A nanobody against a bacterial AsnC/Lrp ligand-binding domain

The target is the AsnC/Lrp ligand-binding domain-containing protein, a bacterial transcription regulator, and the sequence used may be a single domain of it. The site combines strand residues (W6, L8, C35, D37, T38, I46, R48, V75, C77, L78) with loop residues (V39, T40, P42, H43, S79, M80, W81, G83).

Target sequence: MAVTAWVLVQTEIGHARAVADAIAAADYDRVRVLCADTVTGPHDIIARFEGDDLDAISSAVENVVSNVGGVQNTVTCLSMWVG

The binder is a 125-residue nanobody, numbered sequentially along its chain and not by an antibody scheme.

Starting design: QVQLVESGGGSVQAGGSLRLSCAASGSTDSIIIMGWFRQAPGKEREGVAALITANGNTYYANSVKGRFTVSLDNAKNTVYLQMNSLKPEDTALYYCAAMAYSEDSEYYGEVLEYWGQGTQVTVSA

Computed backbone of the complex, before any changes:
């Protein structure tokens, strides 16, 4: 029973691609990254995660994504899409 | 606040096509992602397609890849779902959904979900 979420990430100026690559390449527990795209707007990256449950996704954001160098802020939006 | 209004549902024979529309109004500049969900009788609601407004990237459920296309007309704040090669299994109530920044968030720290009322698609064998 997988759940998905969108994670919006603000980065330091000029670091969006490097951060997106790092998010995609990082090791996660009980989740996987489906995509991590750079965008224009209030956030610099939109990433999509699939995990075992909501706690798994929250833990991945808090313990891995938030600690990637260049990450300033994250917002996690629980999924509108399972697929 | 965002309001979503779907249209374009109807009945068609298998192999046919339909185009759904979802017009967004209100605080539409705050919309981040727009998408389509569906729910068949007795089944859980499932995601069909999504589009990121900032870059136009699209995502599809495996069951509809190659047959459905989601697109956005930014000038009209309207997302479309072009459904081709329809199958009886595509019969469902189709919902438009959007995720948008909260109007109350000074630093874009809160995202809210908005849903339309749904439009019925029925595909006859």

Every structure and effect described here comes from computer prediction, not from measurement. Each candidate is made from the working design, meaning the best one so far, and is compared with it.

The first candidate combines M99F and V111L in CDR3, and its interface with the target is predicted to be worse. The binder's M99 lies against target W6, C77 and M80, while its V111 also meets C77. The variant cannot be placed reliably on the target, so its new contacts are unknown. Two larger side chains may crowd the space around C77, but their effects cannot be separated.

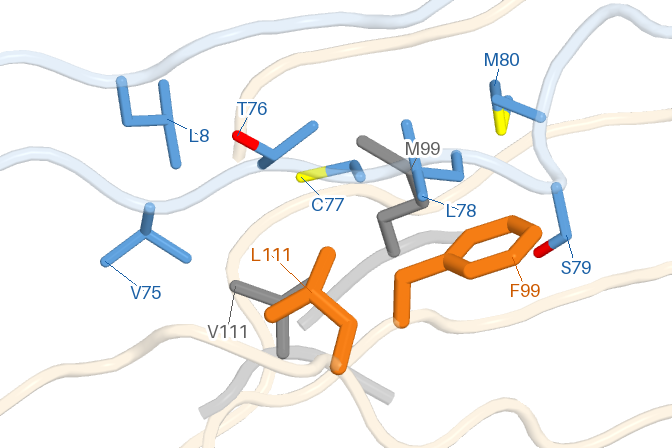
M99F and V111L near target L8, C77 and M80, with old side chains in gray, new ones in orange and target residues in blue. Here and below, any dashes link polar atoms that lie close in one sampled model; only those that persist from model to model count as bonds in the text.

What I32V does to predicted binding is leave it about as it is. This CDR1 residue rests on target L8, and valine keeps that hydrophobic contact with one carbon fewer, which suggests the extra carbon adds little. Elsewhere, the binder's N55 loses touch with target V39. The working design stays the same.

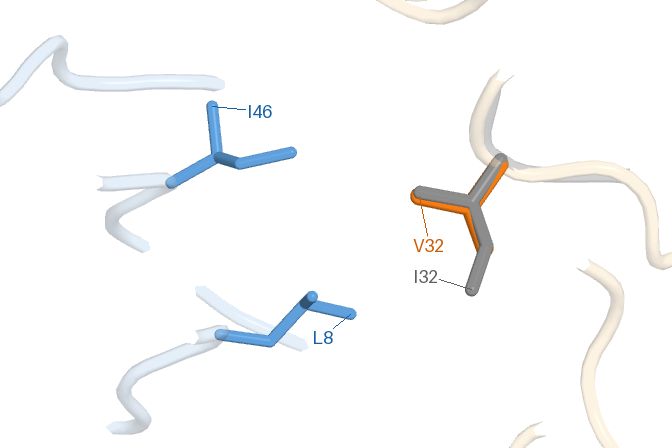
I32V beside target L8 and I46.

Swapping in A98W and G109A, both in CDR3, is expected to leave the nanobody a weaker binder. The original residues are at the margin of the interface, A98 grazing target M80 and G109 grazing target V75. No dependable bound arrangement emerges for the variant. Tryptophan may be too bulky, or losing glycine may restrict the loop, but the contacts do not settle it.

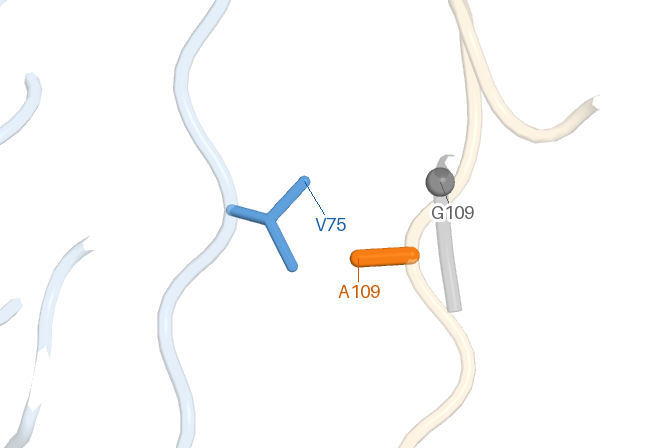
G109A next to target V75.

The Y108G variant is predicted to bind less avidly than the working design. The CDR3 tyrosine leans on target P42, a common pairing of an aromatic ring with proline. Glycine removes the ring and makes the backbone more flexible, either of which could explain why the variant's position on the target becomes uncertain.

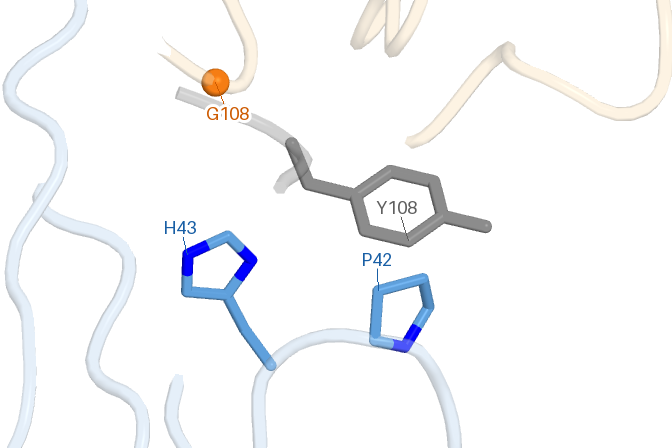
Y108G near target P42 and H43, with the variant laid onto the earlier design's pose.

For the candidate carrying Y101R and V111L, the modelled interface is worse. In CDR3, Y101 contacts target L8, P42 and H43 and hydrogen-bonds to H43, while V111 sits against target C77. The variant has no trustworthy placement. A flexible, charged arginine may be a poor substitute for a ring on this partly hydrophobic patch, though V111L could also contribute.

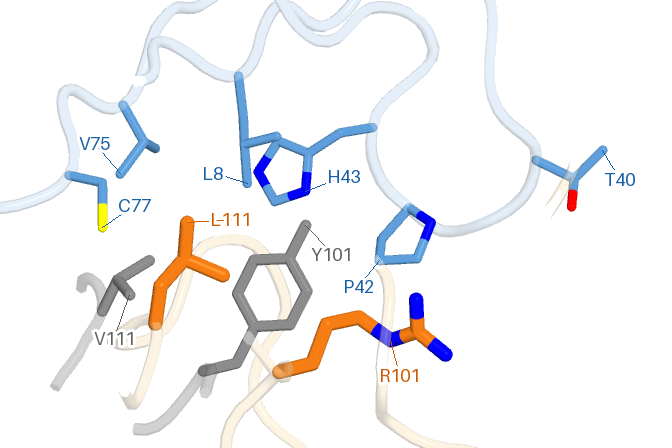
Y101R and V111L among target L8, P42, H43, V75 and C77.

The predicted effect of Y101S alone is to weaken binding, and the way this variant sits on the target is unresolved. Serine retains a hydroxyl group but is probably too short to span target L8, P42 and H43 as tyrosine does.

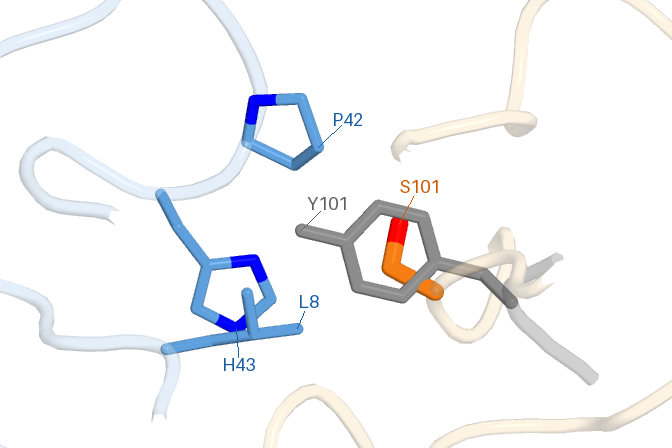
Y101S with target L8, P42 and H43.

Introducing A98V and Y101F together is expected to make a weaker binder, again without a reliable bound structure. Phenylalanine keeps the ring but lacks the hydroxyl for a hydrogen bond to target H43. Valine adds branching where the binder's A98 only skims target M80. Because both change at once, this candidate does not prove that the hydroxyl is needed.

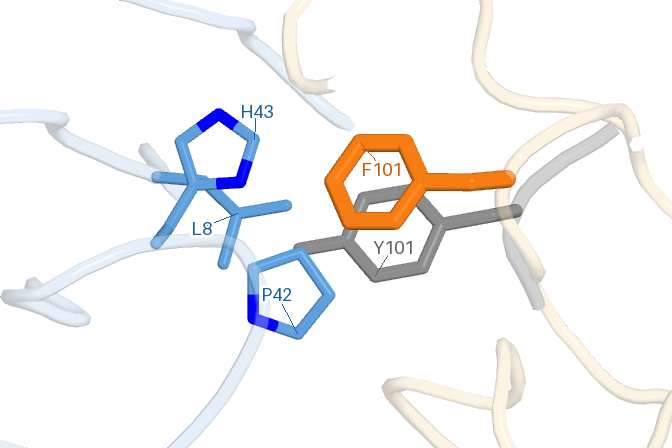
Y101F with target L8, P42 and H43.

The A54G variant is predicted to bind more avidly than the working design. In CDR2, alanine makes a hydrophobic contact with target V39. Glycine gives that up and uses its backbone to hydrogen-bond with target T40, including the T40 backbone. Removing the methyl group probably lets the loop approach more closely or adopt a shape that alanine disfavors.

Other contacts appear too: the binder's N55 hydrogen-bonds to the backbone of target T38, its I33 reaches target I46, and its A50 meets target W81. A54G is carried forward in the working design.

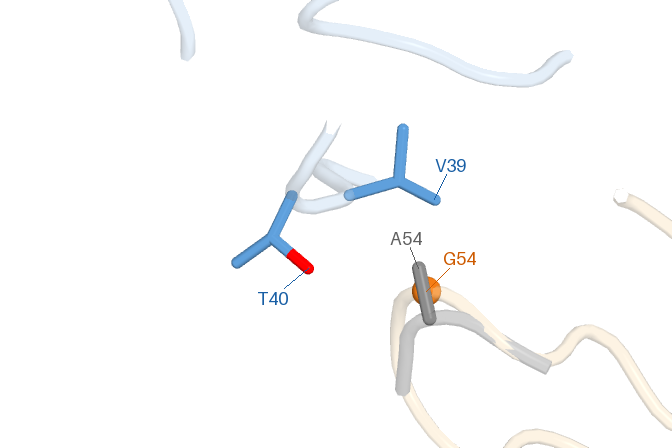
A54G beside target V39 and T40.

With Y108G made in this new background, the computed interface is worse. The tyrosine's contact with target P42 disappears, and glycine forms no lasting contact in its place. The binder's Y101 also loses its contact with target L8 and its hydrogen bond to H43. This suggests that Y108 both covers the proline and helps hold Y101 in position.

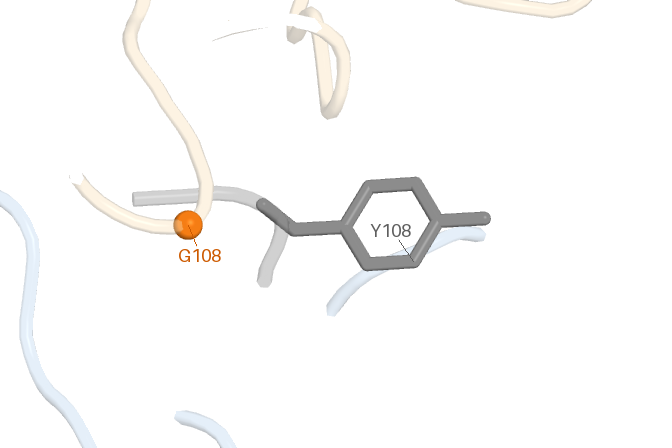
Y108G, with the old binder laid onto the new pose and no target residue close enough to be drawn.

What I32L and M99F do together is weaken predicted binding. Leucine at binder position 32 still touches target L8. At position 99, methionine fits against target C77 and M80, whereas phenylalanine only brushes C77, L78 and S79. The binder's A50 also loses target W81. A rigid ring may fit less well than a flexible methionine, which agrees with the first candidate, but neither candidate isolates M99F.

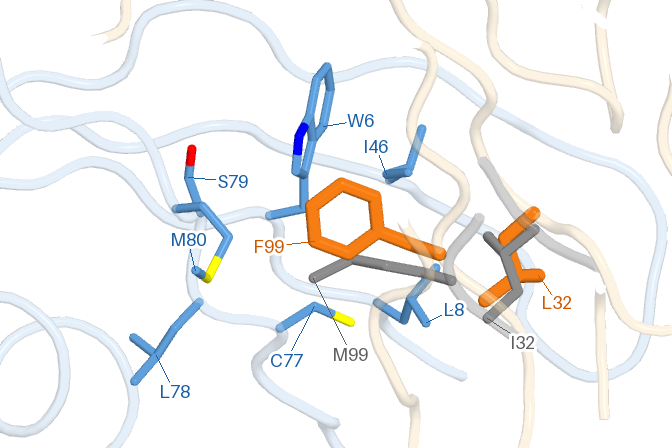
M99F and I32L near target W6, L8, I46, C77 and M80.

Swapping Y101S into the design that carries A54G is expected to leave it a far weaker binder. The tyrosine's contacts with target L8, P42 and H43 give way to a complex that cannot be modelled with confidence. The added CDR2 hydrogen bonds apparently cannot make up for losing this ring.

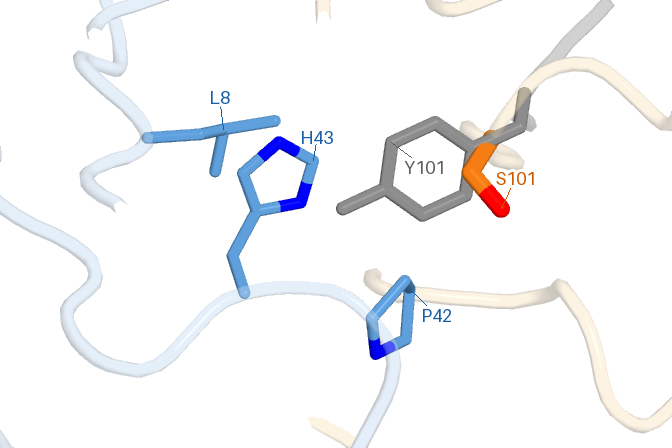
Y101S in the A54G background, with target L8, P42 and H43.

The E113Y variant is expected to bind more avidly than the working design. At this stage the CDR3 glutamate has only glancing contact with target L78 and S79. Tyrosine hydrogen-bonds to the L78 backbone and lies against M80, and the binder's framework residue W115 gains contact with M80 as well. A ring with a polar tip seems to suit a spot offering both a methionine side chain and an available backbone group. E113Y joins A54G in the working design.

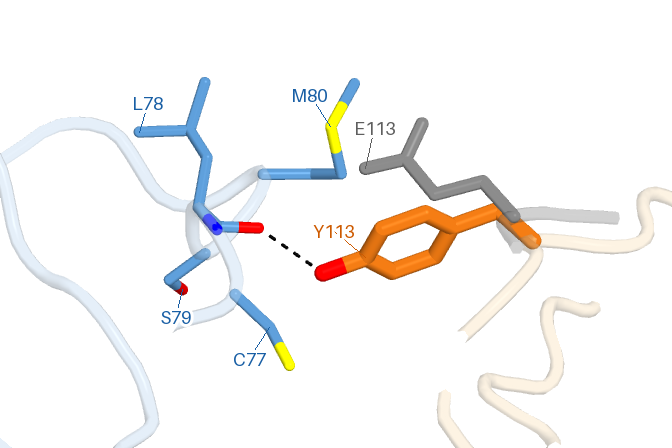
E113Y alongside target C77, L78, S79 and M80.

For the candidate with I52A and Y108H, the predicted interface is worse. In CDR2, I52 nestles against target W6 and I46, while alanine loses W6 and scarcely reaches I46. Histidine at binder position 108 preserves the contact with target P42. The lost hydrophobic bulk at position 52 is the more visible explanation, although a cost from histidine cannot be excluded.

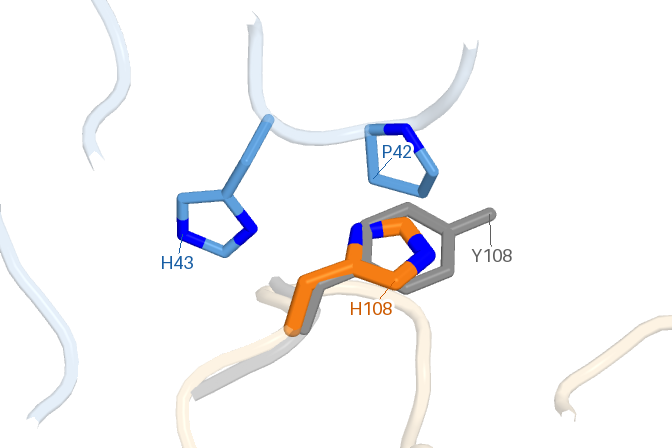
Y108H beside target P42 and H43.

The computed effect of I33V is to weaken binding greatly. The CDR1 isoleucine touches both target W6 and I46, and valine keeps only W6. The missing carbon probably leaves a gap in the hydrophobic center of the interface. The same shortening is roughly neutral at neighboring position 32, where valine still reaches its partner.

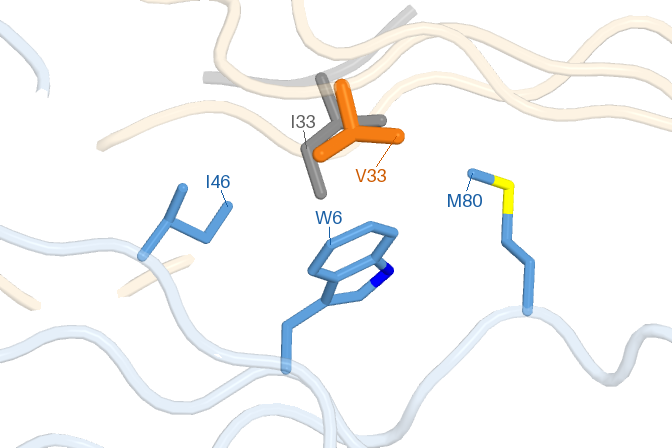
I33V with target W6, I46 and M80.

Making I52V and Y59M in CDR2 is predicted to give a far weaker binder. Valine retains the contacts of I52 with target W6 and I46. Methionine at position 59 still meets W6 but exchanges the tyrosine's contact with target C35 for one with R48, and the binder's W115 loses target M80. The flat ring may fit this surface better than methionine, or valine may fill its space less snugly. The pair does not show which matters more.

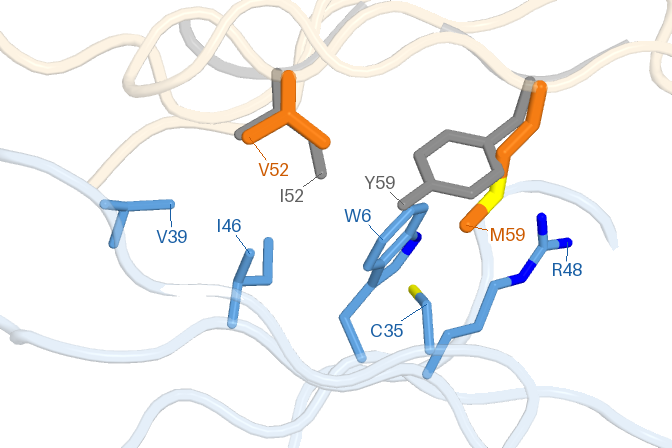
Y59M and I52V near target W6, C35, V39, I46 and R48.

The Y101D variant is expected to bind far less avidly than the working design. Aspartate keeps contact with target P42 and H43 and hydrogen-bonds to H43, now including its backbone, but no longer reaches L8. The binder's E103 gains contact with P42. Meanwhile, its G54 and N55 lose their hydrogen bonds to target T40 and T38. A short, charged side chain may shift how the whole nanobody sits, so hydrogen bonding to H43 does not seem sufficient to replace tyrosine.

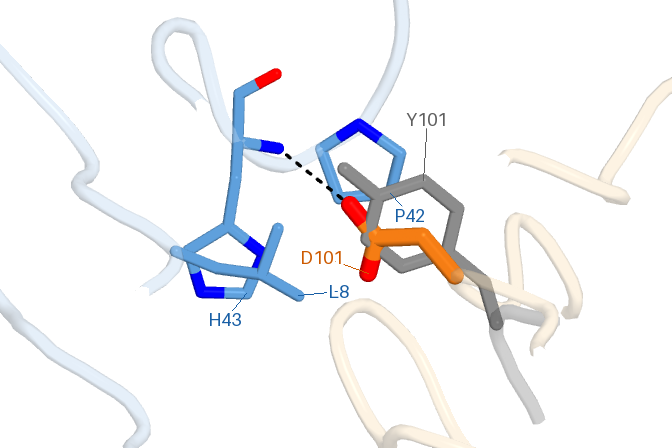
Y101D with target L8, P42 and H43, with the old binder laid onto the new pose.

For the candidate combining G35M in CDR1 and G109D in CDR3, the modelled interface is better. Binder position 35 has no persistent target contact as glycine or methionine, and position 109 only grazes target V75 as glycine or aspartate. The contacts do not explain the gain, and neither mutation can be credited alone. Both are carried forward.

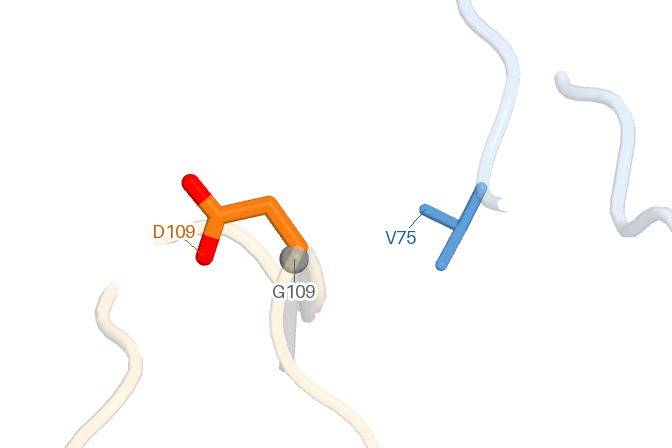
G109D next to target V75.

The best design overall carries G35M, A54G, G109D and E113Y. It is predicted to bind far better than the starting design, and its interface is modelled with confidence.

Final design: QVQLVESGGGSVQAGGSLRLSCAASGSTDSIIIMMWFRQAPGKEREGVAALITGNGNTYYANSVKGRFTVSLDNAKNTVYLQMNSLKPEDTALYYCAAMAYSEDSEYYDEVLYYWGQGTQVTVSA

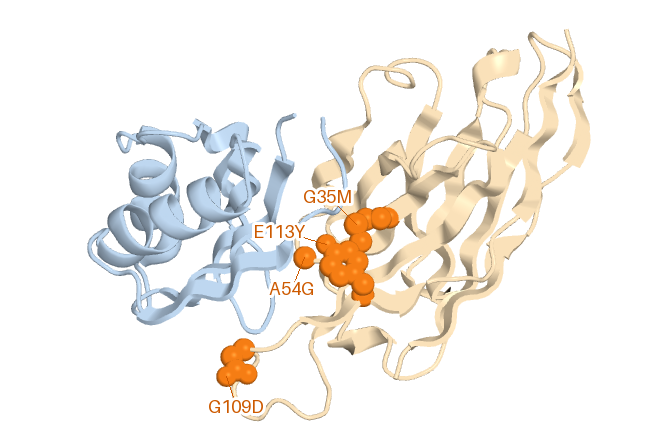
The whole final complex, with the target in pale blue, the binder in pale orange and side chains that differ from the start as orange spheres.

The predictions favor a binder that covers the target's hydrophobic strand residues closely. Isoleucines at binder positions 33 and 52 meet target W6 and I46, Y59 covers target W6 and C35, and M99 and V111 meet target C77. Position 32, against target L8, accepts either isoleucine or valine.

Around that center, they favor tyrosine at binder position 101 for target L8, P42 and H43, supported by a ring at position 108 against P42. Tyrosine at position 113 reaches the backbone of target L78 and shares M80 with the binder's F37 and W115. Glycine at position 54 permits backbone hydrogen bonding to target T40, while the binder's N55 and N57 bond to target T38 and D37. M35 and D109 are favored as a pair, for reasons that remain unclear.

The clearest changes to avoid, according to the predictions, are shortening the binder's I33, replacing Y101 with a small polar or acidic residue, and reducing Y108 to glycine. Larger side chains at positions 98, 99 and 111, smaller ones at 52, and methionine at 59 also call for caution, though that evidence comes only from paired mutations.